User: The target is a MoaD/ThiS family protein from Flavobacterium.

Target sequence: MQIKIKYFGQLTDITHKEEEIIFIDKDKITCIELIDNLLLKYKGLEEILFKIAINKKLQNKNYIINQEDEIALLPPFAGG

Starting minibinder: SLREFLYGAAYDFKAFAKPEDQAEFMSLFDRVLGDPDPDDYPPEYAEGARIAQDFLKALAGARGEEEAKEVIMNFMVAFYISFFDLKRAQRQ

This is the structural model for those sequences.
Amino acid sequence: MQIKIKYFGQLTDITHKEEEIIFIDKDKITCIELIDNLLLKYKGLEEILFKIAINKKLQNKNYIINQEDEIALLPPFAGG
Amino acid sequence: SLREFLYGAAYDFKAFAKPEDQAEFMSLFDRVLGDPDPDDYPPEYAEGARIAQDFLKALAGARGEEEAKEVIMNFMVAFYISFFDLKRAQRQ
């Protein structure tokens, strides 16, 4: 499957890109599995408590990612 | 108040945008909340307006402050990502 990932704010200081496409040799993965892959790829990403949005919606770590889903990693934010 | 929560979130998300885009982010945010009809916007801005339209409907149905805050945060995430996509498309 192909996964499009967007990086926002200070996350781009770690990834040095605003987006990428990652190829996963599975039909689906969880957000946890994706995060584990990204932590192996990018040193320093572990230091940031980023949040994940799938198709413009905040999702929990157990969400199952499907083909063509858009993933966004967002820096920590407090809200109001 | 929920208004304070909404604008606090908007300022947090504004800070994620490039400095040159931050004024436009806040301007568009204010405009779509005042007029969420996608048909009042050029095609490239319609998605942001539709997101605001869906948000206002969801907020009207929210049961209590905690649910309303969740609706606000979902809106802010969707609206900001739509804004990012808009600015990226304009630069290409």

Expert: All structures and binding outcomes here are computed predictions rather than measurements.

User: Can you tell me whether E4R makes this a weaker binder of the target?

Expert: Not weaker, just equivalent in the prediction. Position 4, on the binder's first helix, makes no steady target contact as glutamate or arginine, which probably explains why reversing its charge matters little. The starting design remains the reference, the best so far against which each mutation is compared.

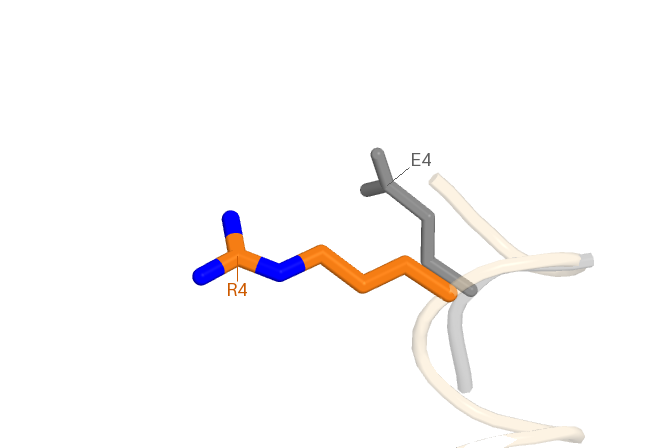
Binder mutation E4R, with the old side chain gray and the new one orange; target residues, otherwise blue, are too distant to appear. In every panel, a dashed line is a polar contact in that particular model; the text counts only contacts that most of the models share.

User: Is binding lost with A78L in the binder?

Expert: Yes, predicted binding declines. Binder A78, on helix 4, only grazes target K56. With leucine, the complex cannot be modelled with confidence, so there are no reliable new contacts to explain the loss. Alanine stays.

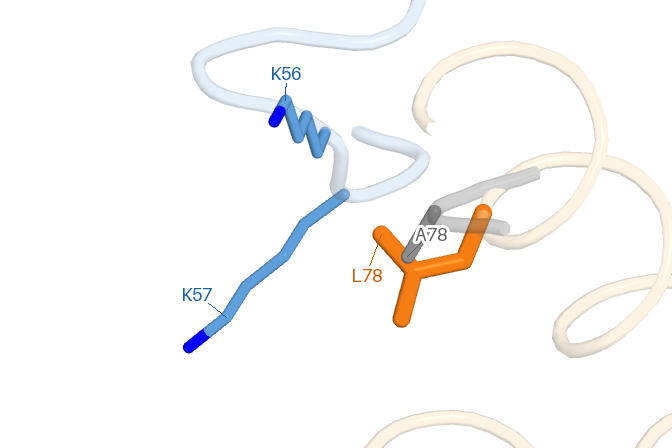
Binder mutation A78L beside target K56 and K57.

User: Is A9S harmful or helpful to the complex?

Expert: Neither; it is predicted to be roughly neutral. Neither alanine nor serine holds a steady target contact from this helix 1 position, so the added hydroxyl has no evident partner. The reference is unchanged.

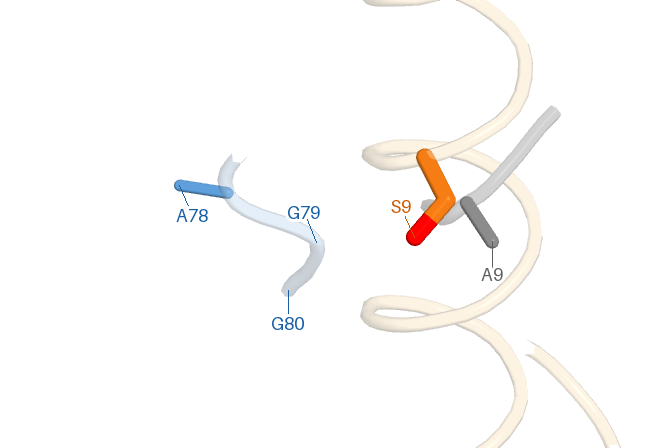
Binder mutation A9S with target A78, G79 and G80.

User: What would you expect if D85Q were applied to the binder?

Expert: Expect weaker binding, most likely. Binder D85, on helix 4, forms a salt bridge with target K6 while lying near the like charge of target E70. Glutamine hydrogen-bonds to E70 but gives up the salt bridge, which seems to be worth more. Aspartate is kept.

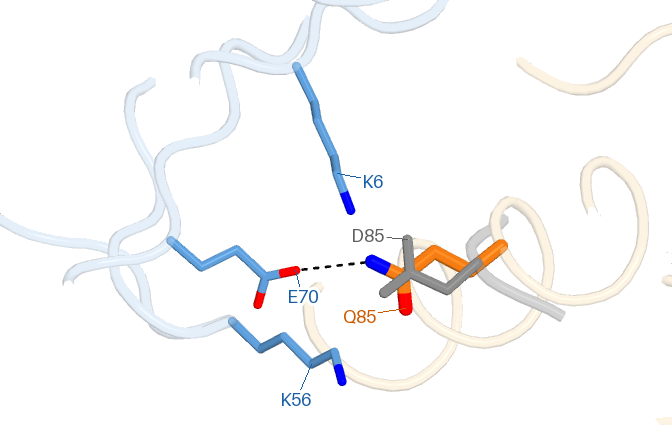
Binder mutation D85Q among target K6, K56 and E70.

User: Does D12A strengthen binding to the target?

Expert: No, modelled binding stays about the same. Binder D12, on helix 1, only brushes target F77, A78 and G79, and alanine has no lasting contact. There is apparently little to lose here in this design, and the reference keeps D12.

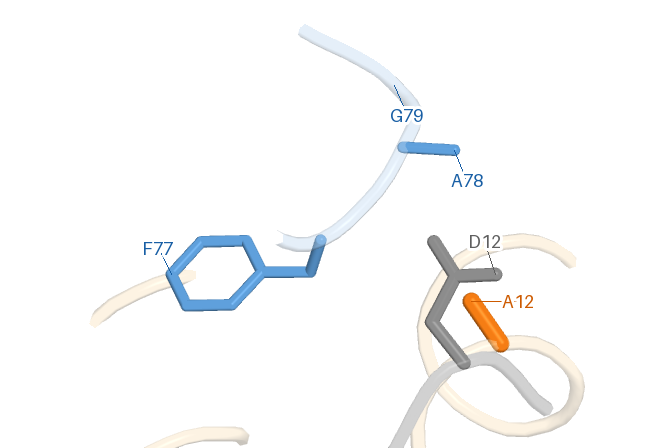
Binder mutation D12A near target F77, A78 and G79.

User: Quick check on F16S: gain, loss, or wash?

Expert: A large predicted gain. Binder F16, on helix 1, rests against target P75 and F77, whereas serine only skims those two and target G9. Elsewhere, binder D12 now meets target A78, and binder R88 leaves target E19 to lie against target F8 and hydrogen-bond to the backbone of target Y7. Binder M73 loses contact with target F77 and G79.

The bulky ring may have kept the binder from settling against this loop. The F16S design becomes the reference.

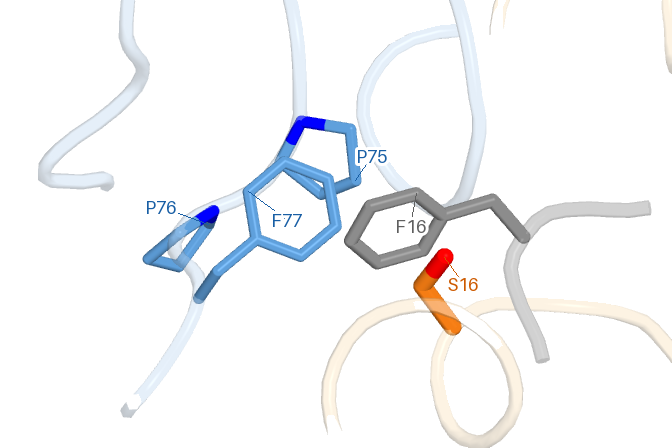
Binder mutation F16S beside target P75, P76 and F77.

User: I wonder whether I81Y makes this a weaker binder.

Expert: Yes, it is predicted to be far weaker. Binder I81, on helix 4, sits against target F8, K56, A72 and L74, a largely hydrophobic patch. Tyrosine reaches target A53 and hydrogen-bonds to target E70, but loses L74. Even a new salt bridge between binder K18 and target E18 does not compensate. The hydroxyl-tipped ring may suit this patch poorly, and I81 stays.

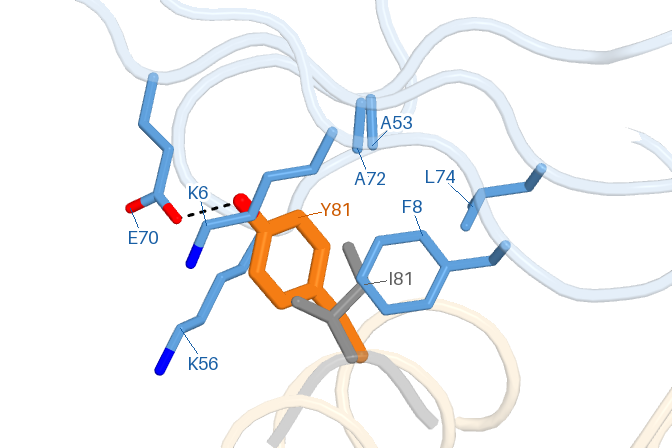
Binder mutation I81Y among target F8, A53, K56, E70, A72 and L74.

User: Is binding lost with F13M?

Expert: No, it is preserved in the prediction. Methionine, like phenylalanine, reaches from helix 1 to target F77, suggesting that this contact needs no aromatic ring on the binder. Binder F5 also gains contact with target G79, and binder D12 a hydrogen bond to the backbone of target A78, without clear benefit. The reference stands.

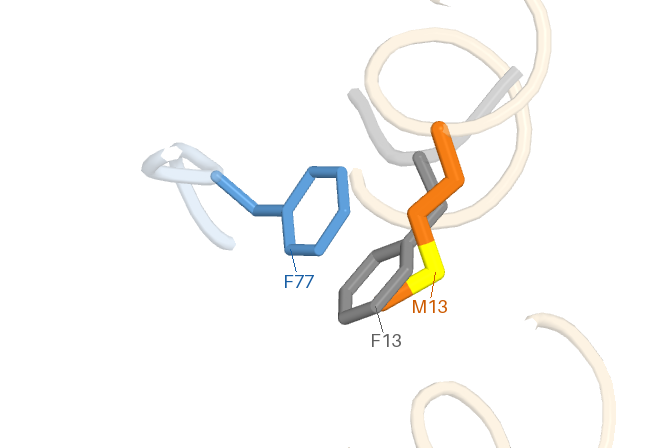
Binder mutation F13M next to target F77.

User: Is S16L harmful or helpful?

Expert: Harmful, by a large predicted margin. Leucine presses on target P75, which serine only skims. Binder M73 regains target F77, but binder R88 loses its contact with target F8 and its hydrogen bond to the backbone of target E18. Both leucine and phenylalanine fare much worse than serine, so hydrophobic bulk here probably shifts how the binder sits. S16 is retained.

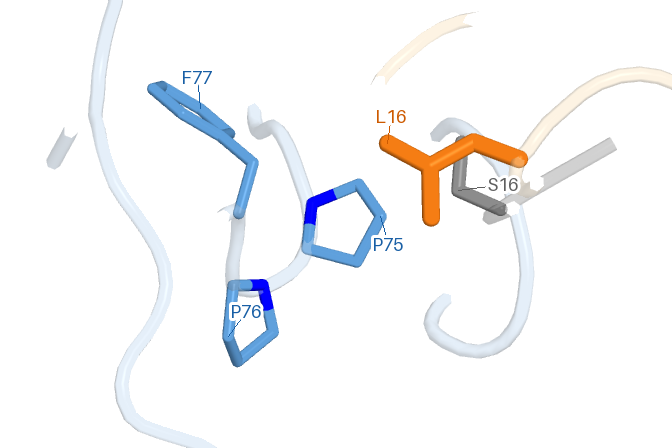
Binder mutation S16L beside target P75, P76 and F77.

User: What would you expect from N74F?

Expert: Expect much weaker binding. Binder N74, on helix 4, lightly touches target K56, while phenylalanine finds no steady partner. That small contact change does not explain so large a loss, though the site may prefer a compact polar side chain. Asparagine stays.

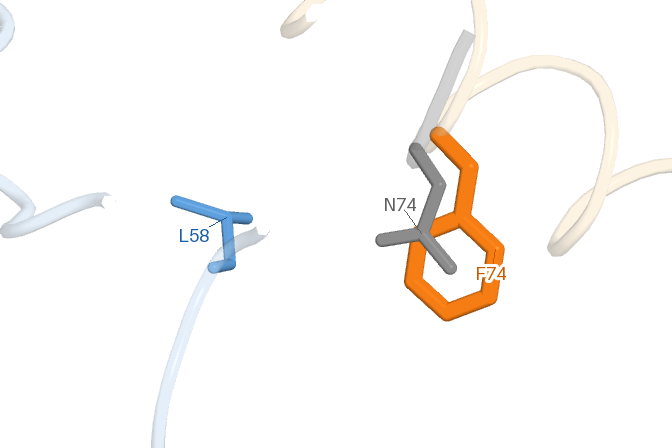
Binder mutation N74F with target L58.

User: Does binder A78L strengthen binding now that S16 is in place?

Expert: No, predicted binding gets weaker here too. This time leucine can be placed, lying against target K56, which alanine hardly reaches. The larger side chain may crowd that lysine, so added contact need not mean a better fit. The reference keeps alanine.

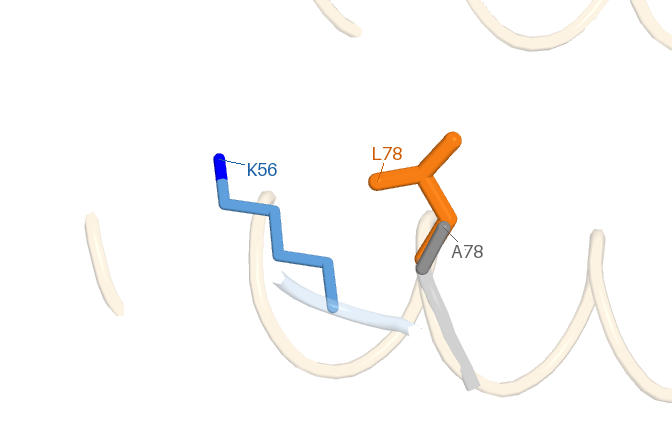
Binder mutation A78L next to target K56.

User: Quick check on F13L: gain, loss, or wash?

Expert: A predicted gain. Leucine keeps the contact with target F77. Its binder neighbour D12 now also lies against F77 and hydrogen-bonds to the backbone of target A78, while binder M73 reaches target L58. Since methionine is neutral here, leucine's shorter, branched shape may be what lets the target loop fit better. This design, carrying F13L and F16S, becomes the reference.

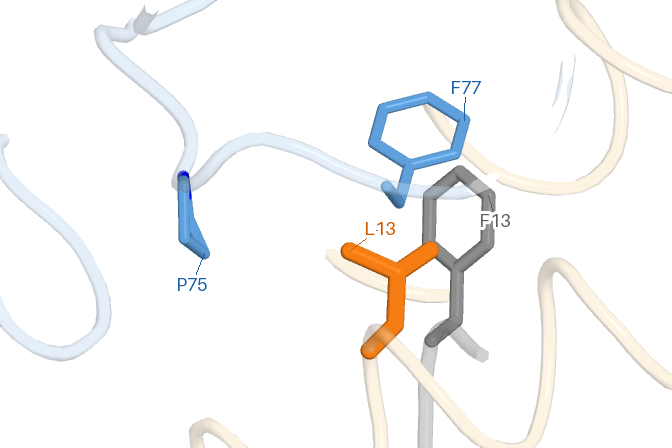
Binder mutation F13L with target P75 and F77.

User: Could you tell me if A9S makes this reference a weaker binder?

Expert: Not weaker; the two are computed to be equivalent. Binder A9 now touches target F77, and serine keeps that contact while adding a hydrogen bond to the backbone of target G79. Binder S16 meanwhile trades target P75 for target G9. The new bond may only repay the cost of taking the hydroxyl out of water. A9 stays.

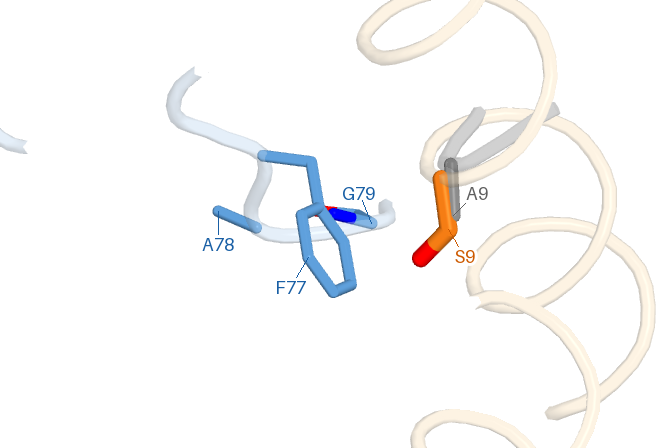
Binder mutation A9S beside target F77, A78 and G79.

User: Is binding lost with A9Y?

Expert: Yes, predicted binding declines sharply. Tyrosine contacts target G79 as well as F77, but binder M73 loses target L58 and F77, and binder N74 loses its hydrogen bond to the backbone of L58. With alanine and serine both tolerated, a large ring on helix 1 plausibly pushes part of helix 4 off the target. The mutation is not carried forward.

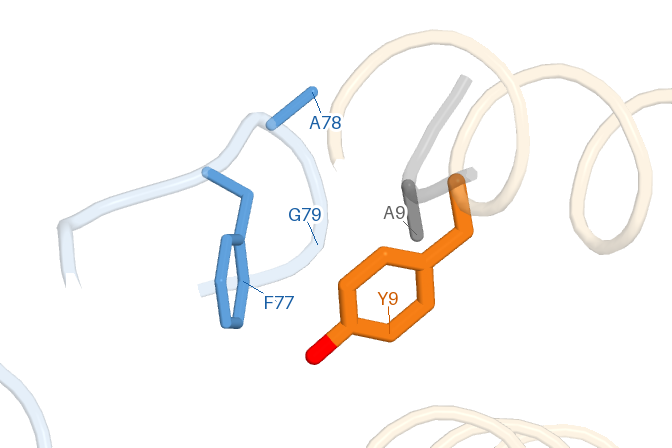
Binder mutation A9Y with target F77, A78 and G79.

User: Is V77A harmful or helpful to the complex?

Expert: Helpful, according to the prediction. Binder V77, on helix 4, touches target K56, L58, L74 and F77, while alanine keeps only L58. The lost contacts do not themselves explain a gain, but a smaller side chain may let the helix sit more comfortably. V77A joins F13L and F16S in the reference.

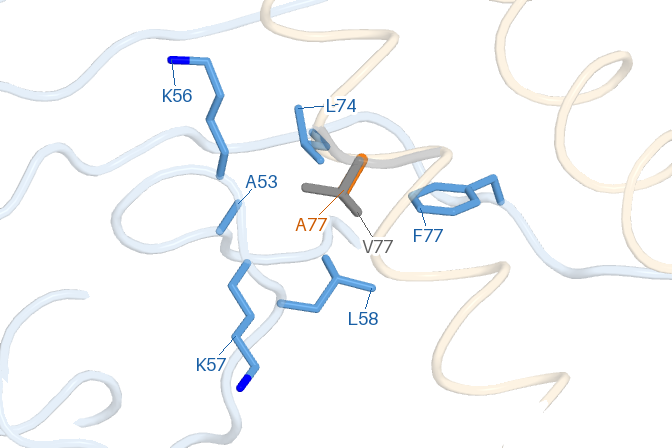
Binder mutation V77A among target K56, L58, L74 and F77.

User: What would you expect if F5Y were applied?

Expert: Expect roughly unchanged binding. Either ring, near the start of binder helix 1, lies against target G79, and the tyrosine hydroxyl adds no new interaction. F5 is kept.

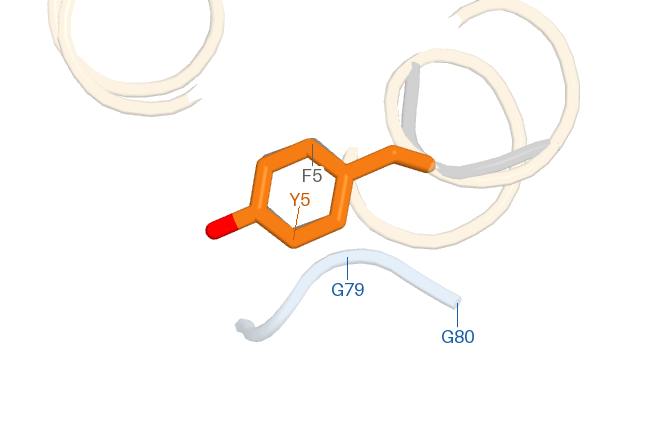
Binder mutation F5Y near target G79 and G80.

User: Does Y80L strengthen binding?

Expert: No, modelled binding gets weaker. Binder Y80, on helix 4, spans target F8, L74 and P75, and leucine holds only the latter two. Binder M76 picks up target F77, while binder F5 loses target G79. Losing the aromatic contact with F8 is a likely cause, and tyrosine stays.

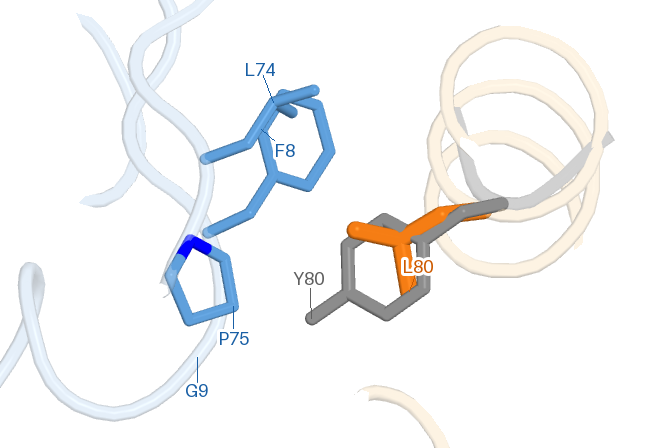
Binder mutation Y80L with target F8, G9, L74 and P75.

User: And I81W: gain, loss, or wash?

Expert: A predicted wash. Tryptophan keeps target F8, K56 and A72, loses L74, and extends to target K6, A53, E70 and I71. Binder M76 gains target F77 as binder M73 loses target K51. The broader footprint brings no advantage, but it suggests that neither size nor losing L74 alone explains tyrosine's poor showing here. The reference keeps I81.

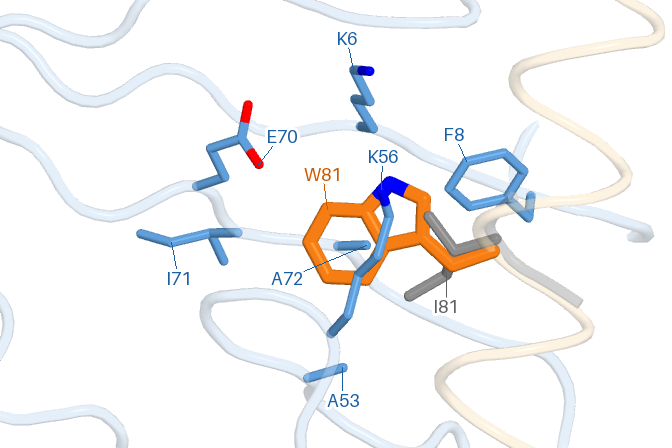
Binder mutation I81W among target K6, F8, A53, K56, E70, I71 and A72.

User: Might M73L make this a weaker binder?

Expert: Not weaker, just about equal in the prediction. Binder M73, on helix 4, touches target K51 and F77. Leucine retains only F77, so the lysine contact looks dispensable. Methionine stays.

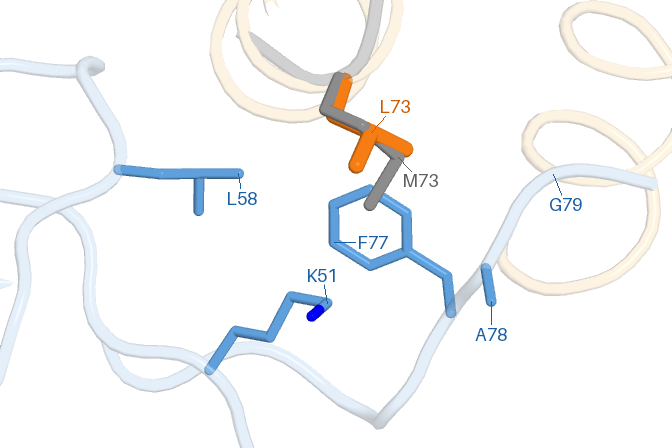
Binder mutation M73L near target K51, L58 and F77.

User: Which design is best overall?

Expert: The one carrying F13L, F16S and V77A, which is predicted to bind far better than the start and has a confidently modelled interface.

Its sequence: SLREFLYGAAYDLKASAKPEDQAEFMSLFDRVLGDPDPDDYPPEYAEGARIAQDFLKALAGARGEEEAKEVIMNFMAAFYISFFDLKRAQRQ

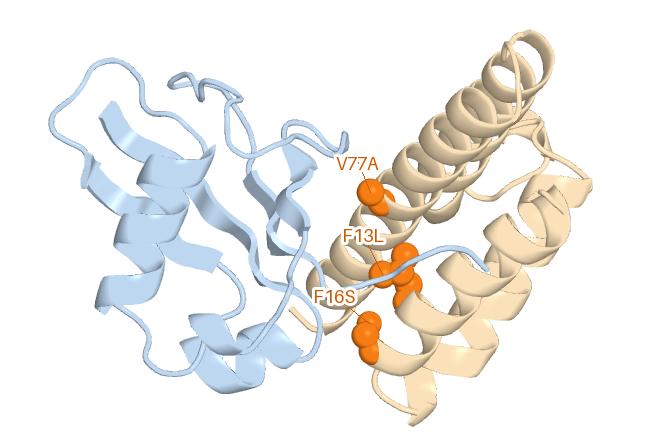
The final complex, with the target pale blue, the binder pale orange, and binder L13, S16 and A77 as orange spheres.

User: What does this target want from a binder?

Expert: The predictions favor binder helix 4 covering the hydrophobic face of the target's strands. Binder Y80, I81 and F84 gather around target F8, with tyrosine preferred over leucine at 80, and isoleucine or tryptophan over tyrosine at 81. Polar contacts flank this patch: binder D85 pairs with target K6, binder R88 and R91 pair with target E18, and binder N74 hydrogen-bonds to the backbone of target L58.

Helix 1 holds the target's C-terminal loop through binder F5, A9, D12, L13 and S16. Leucine at 13 is the favored partner for target F77, which also accepts methionine or leucine at binder position 73.

Above all, the predictions favor small side chains at several binder positions: alanine or serine at 9, serine at 16, and alanine at 77 and 78. They argue against adding bulk at those sites even when it adds contacts, against phenylalanine at 74, and against giving up the negative charge at 85.